The target is a bacterial protein annotated as calpastatin, or possibly one domain of it: MNPDPFNLQRFVDAQTSVYAEVLDELARGRKTTHWMWFIFPQLQALGRSGTARHYGLASKEEAAAYLRHPVLGERLRQCVDLLLGLGQTDPHAIFGSPDDLKFRSCLTLFAAVAPGESRFSDALDRFYPEGPDRLTLDLLG

The starting binder is an antibody Fv, numbered sequentially along each chain: VH: QVQLVQSGAEVKKPGSSVKVSCKASGGSFDRYFHHWVRQAPGQGLEWIGRILPYYDDINYNQKFKGRATITADKSTSTAYMELSSLRSEDTAVYYCARWDFYDDDGIVYWGQGTLVTVSS VL: QIQLTQSPSSLSASVGDRVTITCSASSSQSYIYWYQQKPGKAPKAWIYYTDQLESGVPSRFSGSGSGTDYTLTISSLQPEDFATYYCQQGGNFELTFGGGTKVEIK

Modelled complex:
């Protein structure tokens, strides 16, 4: 029996020492330190770098497992809820470039994985009136 | 490796137009920002605009809006920048640059530059 | 419109000197990027996300800063470091470059 078939532990490990700072930055509405890859993950196939391969989610099945994970799923929801509570609606002002586009990709992925959960599509509507990340949708097929 | 190869140097008269090309190698073209940046002799870098070909999403520096036209041809993996109503102060090296926004390191690939000289 | 002011516009320094270049933004930024340019060449990406060195950049270079104030530091200047350095913000909607800092040999 493999209790962690996707090795989601890599995200838990990456988040452990920085998660308090992540929440503080998000609550202030300004990301200033480097945690995008493992707090708001994207589909692996979008990128080519070693980091994109390491922290990318390879499939819808891995993303669904991430969202069901008792630590990671709760943290992702907490982060998105914090952002939804901000007065700021410009993701560039919060994340800068290119992290604003990475957040779009993350929200697109999890909205597709959990269509019955409105949080991710609500955030897409609020922050990205031009629509979801089409490249993520194309890869999901 | 990714390469951006630009068209050759041009000499133009005031009032004319120039169209610079930038051919990208390496397969994927659509999902990267293709920026245009110029540098007048002895001067700094000045952003003109950019295109994201997947969405045909184009943004211009306000200074160049109305004179600059940025396009892309996905079938040839080539970005274009056309500047009209040329003046002597448009004399510069014009660069294309690529930002791979899905990869962490924010690597911006630069073309070799295209010298455009505007003189009577 | 974001403006980036670099200081100094030029400097002269000796091999082995510690060199610091500043970039001040007209409004708070999440990240600043740095480029190195040598005469007759295209700019090279040098530092991304304020403090991350691009591949092949020597460890004597460092970046720091937050809010409106950012720096590039060379701990011990080498002959190959004589170049112009530009800071930059943006990437997906607009790019803004600082005016550049020319580092010359004394």
């Amino acid at each position: 029996m493999n209790p962690d078939p996707f090795n989601l532990q890599r995200f838990v490990d990456a988040q452990t020492s920085v998660y308090a700072e992540v929440l503080d930055e998000l609550a202030r509405g300004r990301k200033t330190t480097h945690w995008m890859w493992f707090i708001f993950p994207q589909l692996q196939a979008l990128g080519r770098s070693g980091t994109a391969r390491h922290y990318g989610l390879a499939s819808k099945e891995e993303a669904a497992a991430y969202l069901r994970h008792p630590v990671l799923g709760e943290r992702l929801r907490q982060c998105v809820d914090l952002l939804l509570g901000l007065g700021q609606t410009d993701p560039h002002a919060i994340f800068g470039s290119p992290d604003d586009l990475k957040f779009r990709s993350c929200l697109t992925l999890f909205a597709a994985v959990a269509p019955g959960e409105s949080r991710f599509s609500d955030a897409l509507d609020r922050f990205y009136p031009e629509g979801p990340d089409r490249l993520t949708l194309d890869l999901l097929g | 490796q990714v390469q951006l190869v630009q068209s050759g140097a041009e000499v133009k008269k005031p009032g004319s137009s120039v169209k610079v090309s930038c051919k990208a190698s390496g397969g994927s073209f659509d999902r990267y920002f293709h920026h245009w940046v110029r540098q007048a002799p002895g001067q700094g870098l000045e952003w003109i605009g950019r295109i994201l070909p997947y969405y045909d999403d184009i943004n211009y520096n306000q200074k160049f809006k109305g004179r600059a036209t940025i396009t892309a041809d996905k079938s040839t993996s080539t970005a274009y920048m056309e500047l009209s109503s040329l003046r002597s102060e448009d004399t510069a090296v014009y660069y294309c640059a690529r930002w791979d926004f899905y990869d962490d390191d924010g690597i911006v690939y630069w073309g070799q530059g295209t010298l455009v000289t505007v003189s009577s | 419109q974001i403006q980036l002011t670099q200081s100094p516009s030029s400097l002269s320094a000796s091999v082995g000197d510690r060199v610091t270049i500043t970039c001040s933004a007209s409004s708070s930024q999440s990240y600043i990027y740095w480029y190195q340019q040598k005469p007759g060449k295209a700019p090279k990406a040098w530092i991304y996300y304020t403090d991350q060195l691009e591949s092949g950049v020597p460890s004597r270079f460092s970046g720091s800063g937050s809010g409106t104030d950012y720096t590039l530091t060379i701990s011990s200047l080498q002959p190959e470091d004589f170049a112009t350095y530009y800071c930059q913000q943006g990437g997906n909607f607009e790019l803004t470059f600082g005016g550049g800092t020319k580092v010359e040999i004394k």

The site spans the target's Arg30 to His34 loop, Trp37, Gln42, Leu46 to Ala52, much of His92 to Ser105, and Pro132 to Leu135. Binder residues are marked heavy or light. All structures and effects described here are computed predictions, not measurements.

The first design changes heavy tyrosine 32 to aspartate and heavy aspartate 103 to lysine, and is predicted to impair binding severely. Heavy Tyr32 originally hydrogen bonds to target Arg48, and heavy Asp103 to the backbone of target Arg48 and Ser49. The variant has no reliable pose. Lysine may be unsuited to a loop that engages a carboxylate, but either substitution could be responsible.

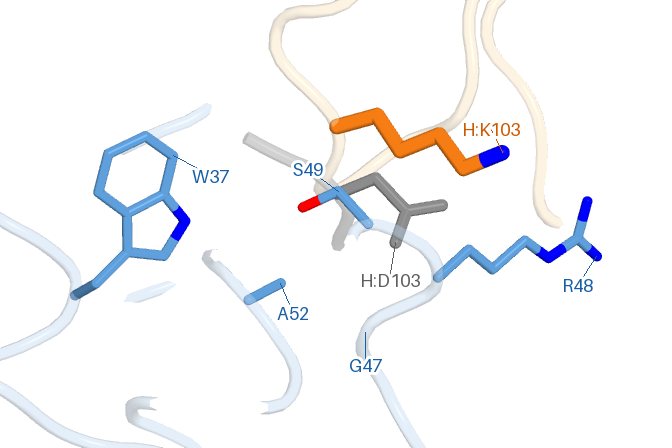
Heavy aspartate 103 (gray) to lysine (orange) is shown with target Gly47, Arg48 and Ser49 (blue). These views use one predicted model apiece and draw its polar contacts as dashes; the text follows the consensus of the predictions, so the two can differ.

Light asparagine 92 to arginine makes the antibody less likely to bind, by the model. The asparagine hydrogen bonds to target Asp100 and rests against target Leu101, whereas the longer arginine only grazes the surface. Hydrogen bonds from light Tyr31 and Tyr33 to the target backbone also disappear.

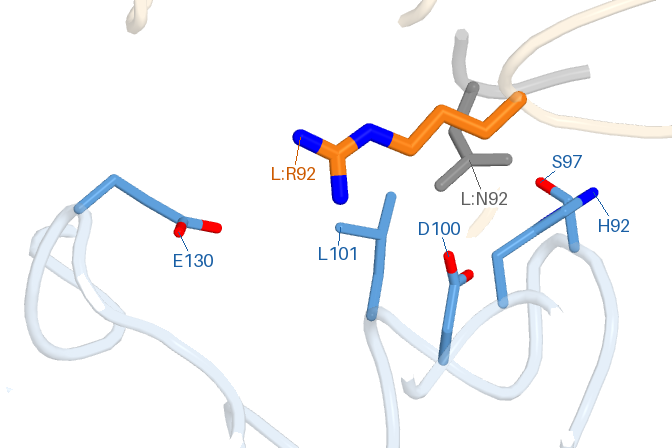
Light asparagine 92 to arginine is shown with target His92, Ser97, Asp100 and Leu101.

Heavy tyrosine 102 to methionine, paired with light glutamine 52 to histidine, is predicted to impair binding greatly. Heavy Tyr102 lies against target Leu46 and Leu135 and hydrogen bonds to target Asp133, while light Gln52 touches target His34. Methionine lacks both ring and hydroxyl, a plausible cost, although the variant cannot be placed with confidence.

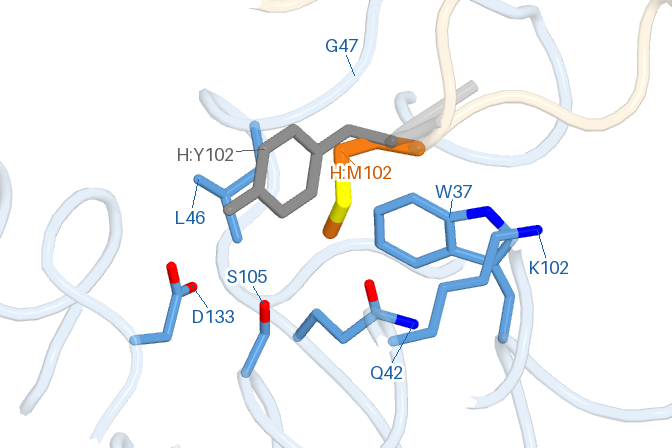
Heavy tyrosine 102 to methionine is shown with target Gln42, Leu46 and Asp133.

A design combining light serine 30 to glutamate, light glycine 91 to asparagine and light phenylalanine 93 to isoleucine is predicted to improve binding. Light Glu30 trades serine's hydrogen bond to the target Lys31 backbone for a salt bridge with that lysine. Where glycine made little contact, light Asn91 hydrogen bonds to the backbone of target Phe95 and Asp99, and light Ile93 settles against target His92.

The pose shifts, bringing heavy Arg50 into a hydrogen bond with target Ser97 while light Tyr31 and Tyr33 lose theirs. Charge pairing and the added amide may both help, though no substitution is isolated. This becomes the working design.

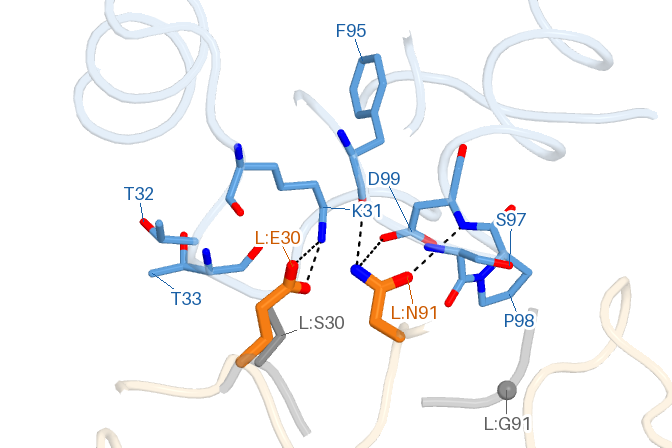
Light serine 30 to glutamate and glycine 91 to asparagine are shown with target Lys31, Phe95 and Asp99, the old binder overlaid on the new pose.

Adding heavy valine 108 to aspartate and light asparagine 92 to arginine is predicted to improve binding greatly. Heavy Asp108 just reaches target Arg48, where valine had no stable contact, and light Arg92 keeps the backbone hydrogen bond to target Ser97 that asparagine makes in this pose. Elsewhere, heavy Tyr54 gains hydrogen bonds to the backbone of target Arg134 and Leu135, and heavy Tyr55 meets target Leu101.

The local changes hardly explain so large an effect. Arginine, unfavorable earlier, may be tolerated because light position 92 now makes contact through its backbone. Both substitutions are carried forward.

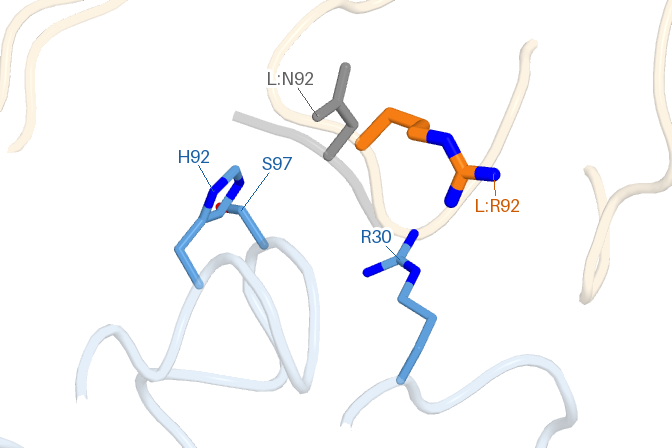
Light asparagine 92 to arginine is shown with target Arg30, His92 and Ser97.

With light tyrosine 49 to asparagine, the antibody is far less likely to bind, by the model. The tyrosine sits against target His34 and Trp37 and hydrogen bonds to the latter. No dependable pose remains, suggesting that a short amide cannot replace a ring on this aromatic patch.

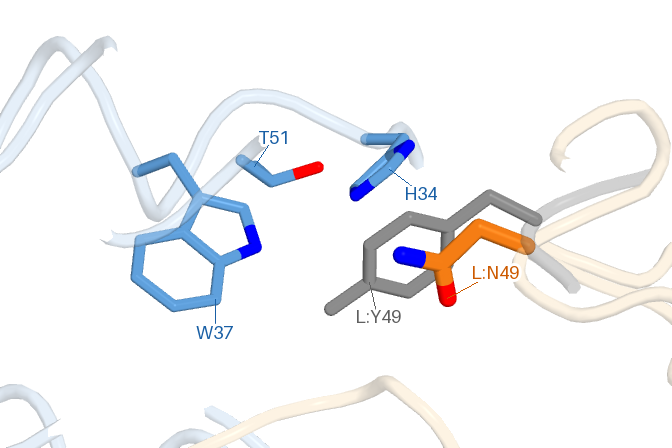
Light tyrosine 49 to asparagine is overlaid on the earlier pose, beside target His34, Trp37 and Thr51.

Light asparagine 91 to leucine is predicted to impair binding. The hydrogen bonds to target Phe95 and Asp99 give way to a backbone bond with target Ser97, which light Arg92 loses. Leucine is similar in size but nonpolar, so the amide is probably what suits this loop.

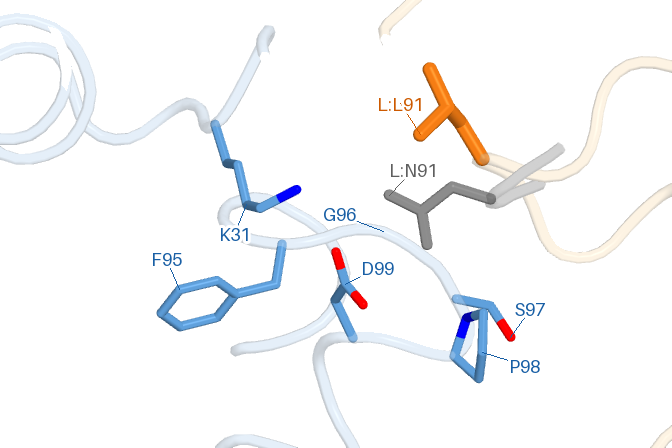
Light asparagine 91 to leucine is shown with target Phe95, Ser97 and Asp99.

Heavy arginine 31 to aspartate is predicted to impair binding sharply. Arginine hydrogen bonds to the target Leu46 backbone and leans on target Leu135. Aspartate gives these up for a salt bridge with target Arg48, so reach and packing appear to matter more here than complementary charges.

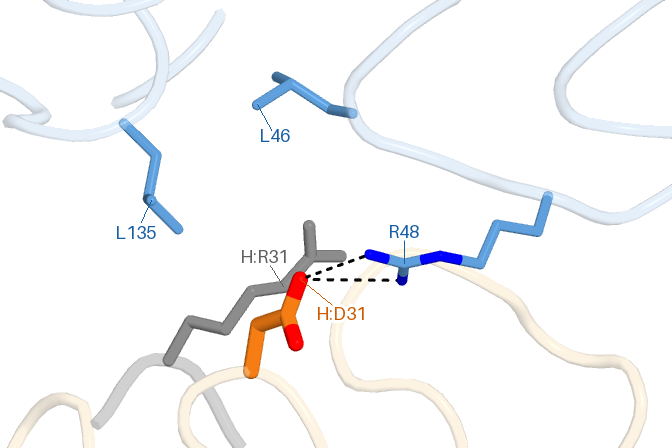
Heavy arginine 31 to aspartate is shown with target Leu46, Arg48 and Leu135.

Together, heavy arginine 50 to glycine, heavy phenylalanine 101 to asparagine and light tyrosine 49 to glutamate leave the antibody much less likely to bind, by the model. They remove the hydrogen bond partner of target Ser97, the ring on target Pro98 and Leu101, and the ring on target His34 and Trp37. The pose is uncertain, and the effects cannot be separated.

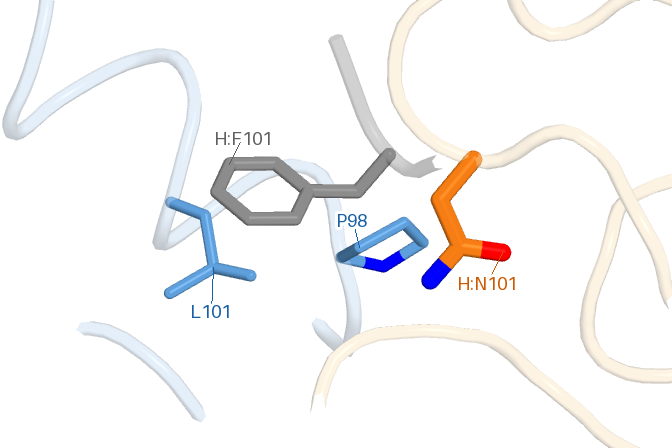
Heavy phenylalanine 101 to asparagine is shown with target Pro98 and Leu101.

Heavy tyrosine 102 to tryptophan with light glutamate 30 to asparagine is predicted to impair binding severely. Tryptophan touches more of the target, including Trp37 and Leu101, but lacks the hydrogen bond to target Asp133. Light Asn30 forfeits the salt bridge with target Lys31 and merely brushes target Thr32. The added packing apparently fails to offset these polar losses.

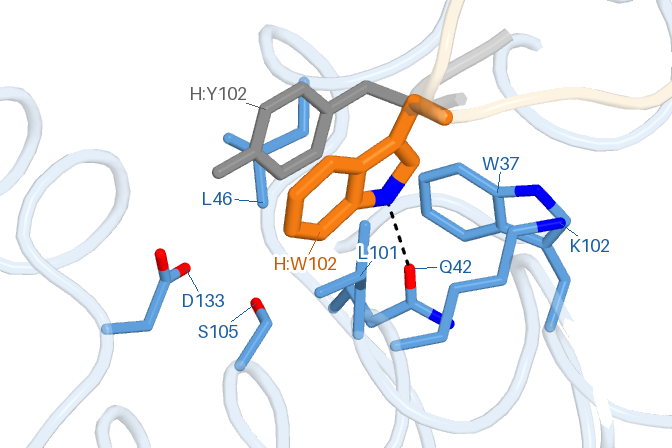
Heavy tyrosine 102 to tryptophan is shown with target Trp37, Leu46, Leu101 and Asp133.

A design pairing heavy tyrosine 54 to valine with light glutamate 30 to asparagine is far less likely to bind, by the model. No trustworthy pose emerges. Valine cannot supply tyrosine's hydrogen bonds to the backbone of target Arg134 and Leu135, and asparagine has no charge for target Lys31. Either loss may contribute.

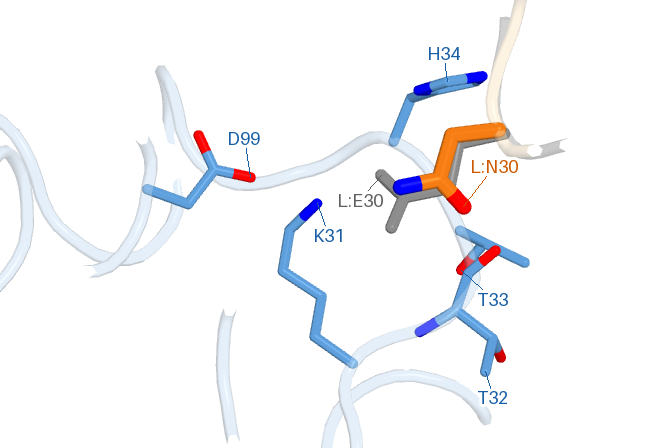
Light glutamate 30 to asparagine is shown with target Lys31, Thr32 and Thr33.

Changing heavy tyrosine 102 to phenylalanine and light asparagine 91 to leucine is predicted to impair binding greatly. The complex cannot be modelled reliably. Leucine alone costs less, which suggests that the tyrosine hydroxyl, the likely partner of target Asp133, also matters.

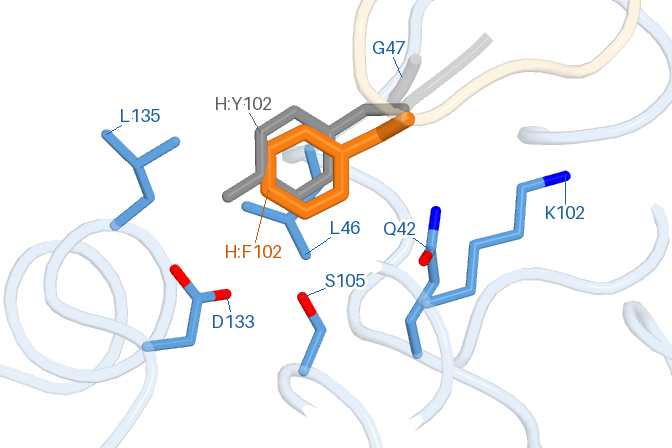
Heavy tyrosine 102 to phenylalanine is shown with target Leu46, Asp133 and Leu135.

Heavy aspartate 57 to glutamate makes the antibody more likely to bind, by the model. Aspartate has no persistent target contact, while glutamate, one carbon longer, just reaches target Leu101. So faint a contact does not clearly explain the gain. The substitution joins the working design.

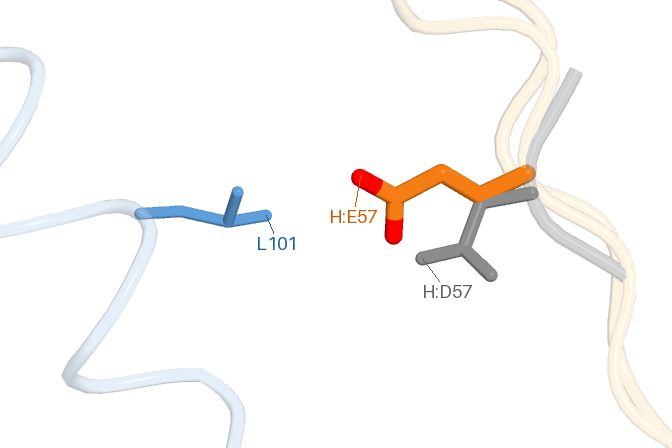
Heavy aspartate 57 to glutamate is shown with target Leu101.

Heavy arginine 50 to lysine is predicted to impair binding sharply. Lysine keeps the charge but loses the hydrogen bond to target Ser97. The pose shifts, and heavy-chain contacts with target Leu101, Asp133 and Leu135 are lost, implying that arginine's length or guanidinium group helps hold the orientation.

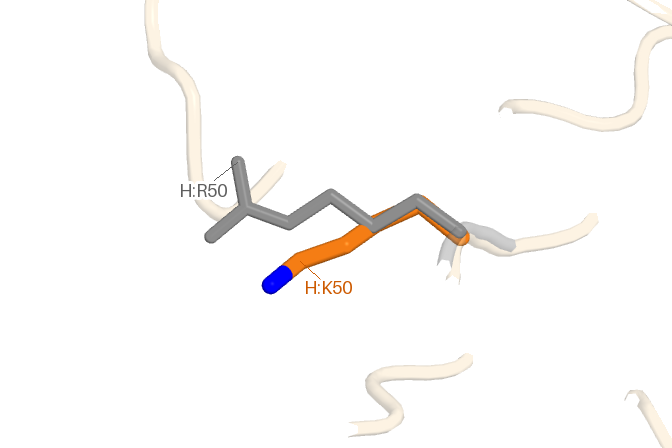
Heavy arginine 50 to lysine is shown with the old binder overlaid on the new pose and no target residue near enough to draw.

The best design carries heavy Glu57 and Asp108 with light Glu30, Asn91, Arg92 and Ile93. Its interface is confidently predicted, and it is far more likely to bind than the start, by the model: VH: QVQLVQSGAEVKKPGSSVKVSCKASGGSFDRYFHHWVRQAPGQGLEWIGRILPYYDEINYNQKFKGRATITADKSTSTAYMELSSLRSEDTAVYYCARWDFYDDDGIDYWGQGTLVTVSS VL: QIQLTQSPSSLSASVGDRVTITCSASSSQEYIYWYQQKPGKAPKAWIYYTDQLESGVPSRFSGSGSGTDYTLTISSLQPEDFATYYCQQGNRIELTFGGGTKVEIK

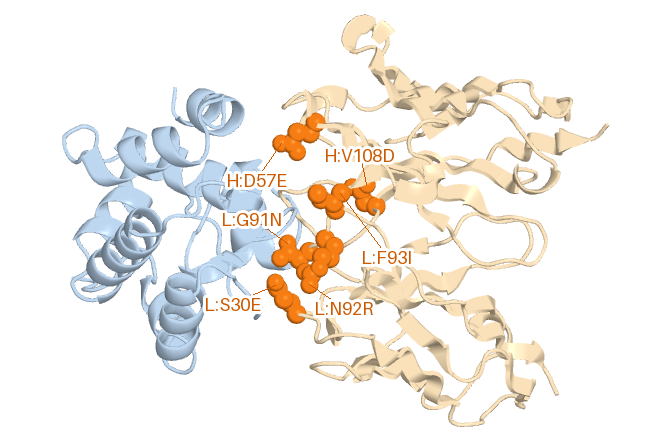
The final complex is shown with the target pale blue, the binder pale orange and the substituted side chains as orange spheres.

Against this target, the predictions favor aromatic side chains at heavy Tyr102 by target Leu46 and Asp133, light Tyr49 on target His34 and Trp37, and probably heavy Phe101 and Tyr54. They favor arginine at heavy 31 and 50, an amide at light 91 for the target's Phe95 to Asp99 stretch and, on less direct evidence, carboxylates at light 30 facing target Lys31 and heavy 103 facing the target Arg48 backbone. They disfavor removing these rings, trading packing for a salt bridge at heavy 31, and seemingly conservative substitutions that sacrifice a hydrogen bond.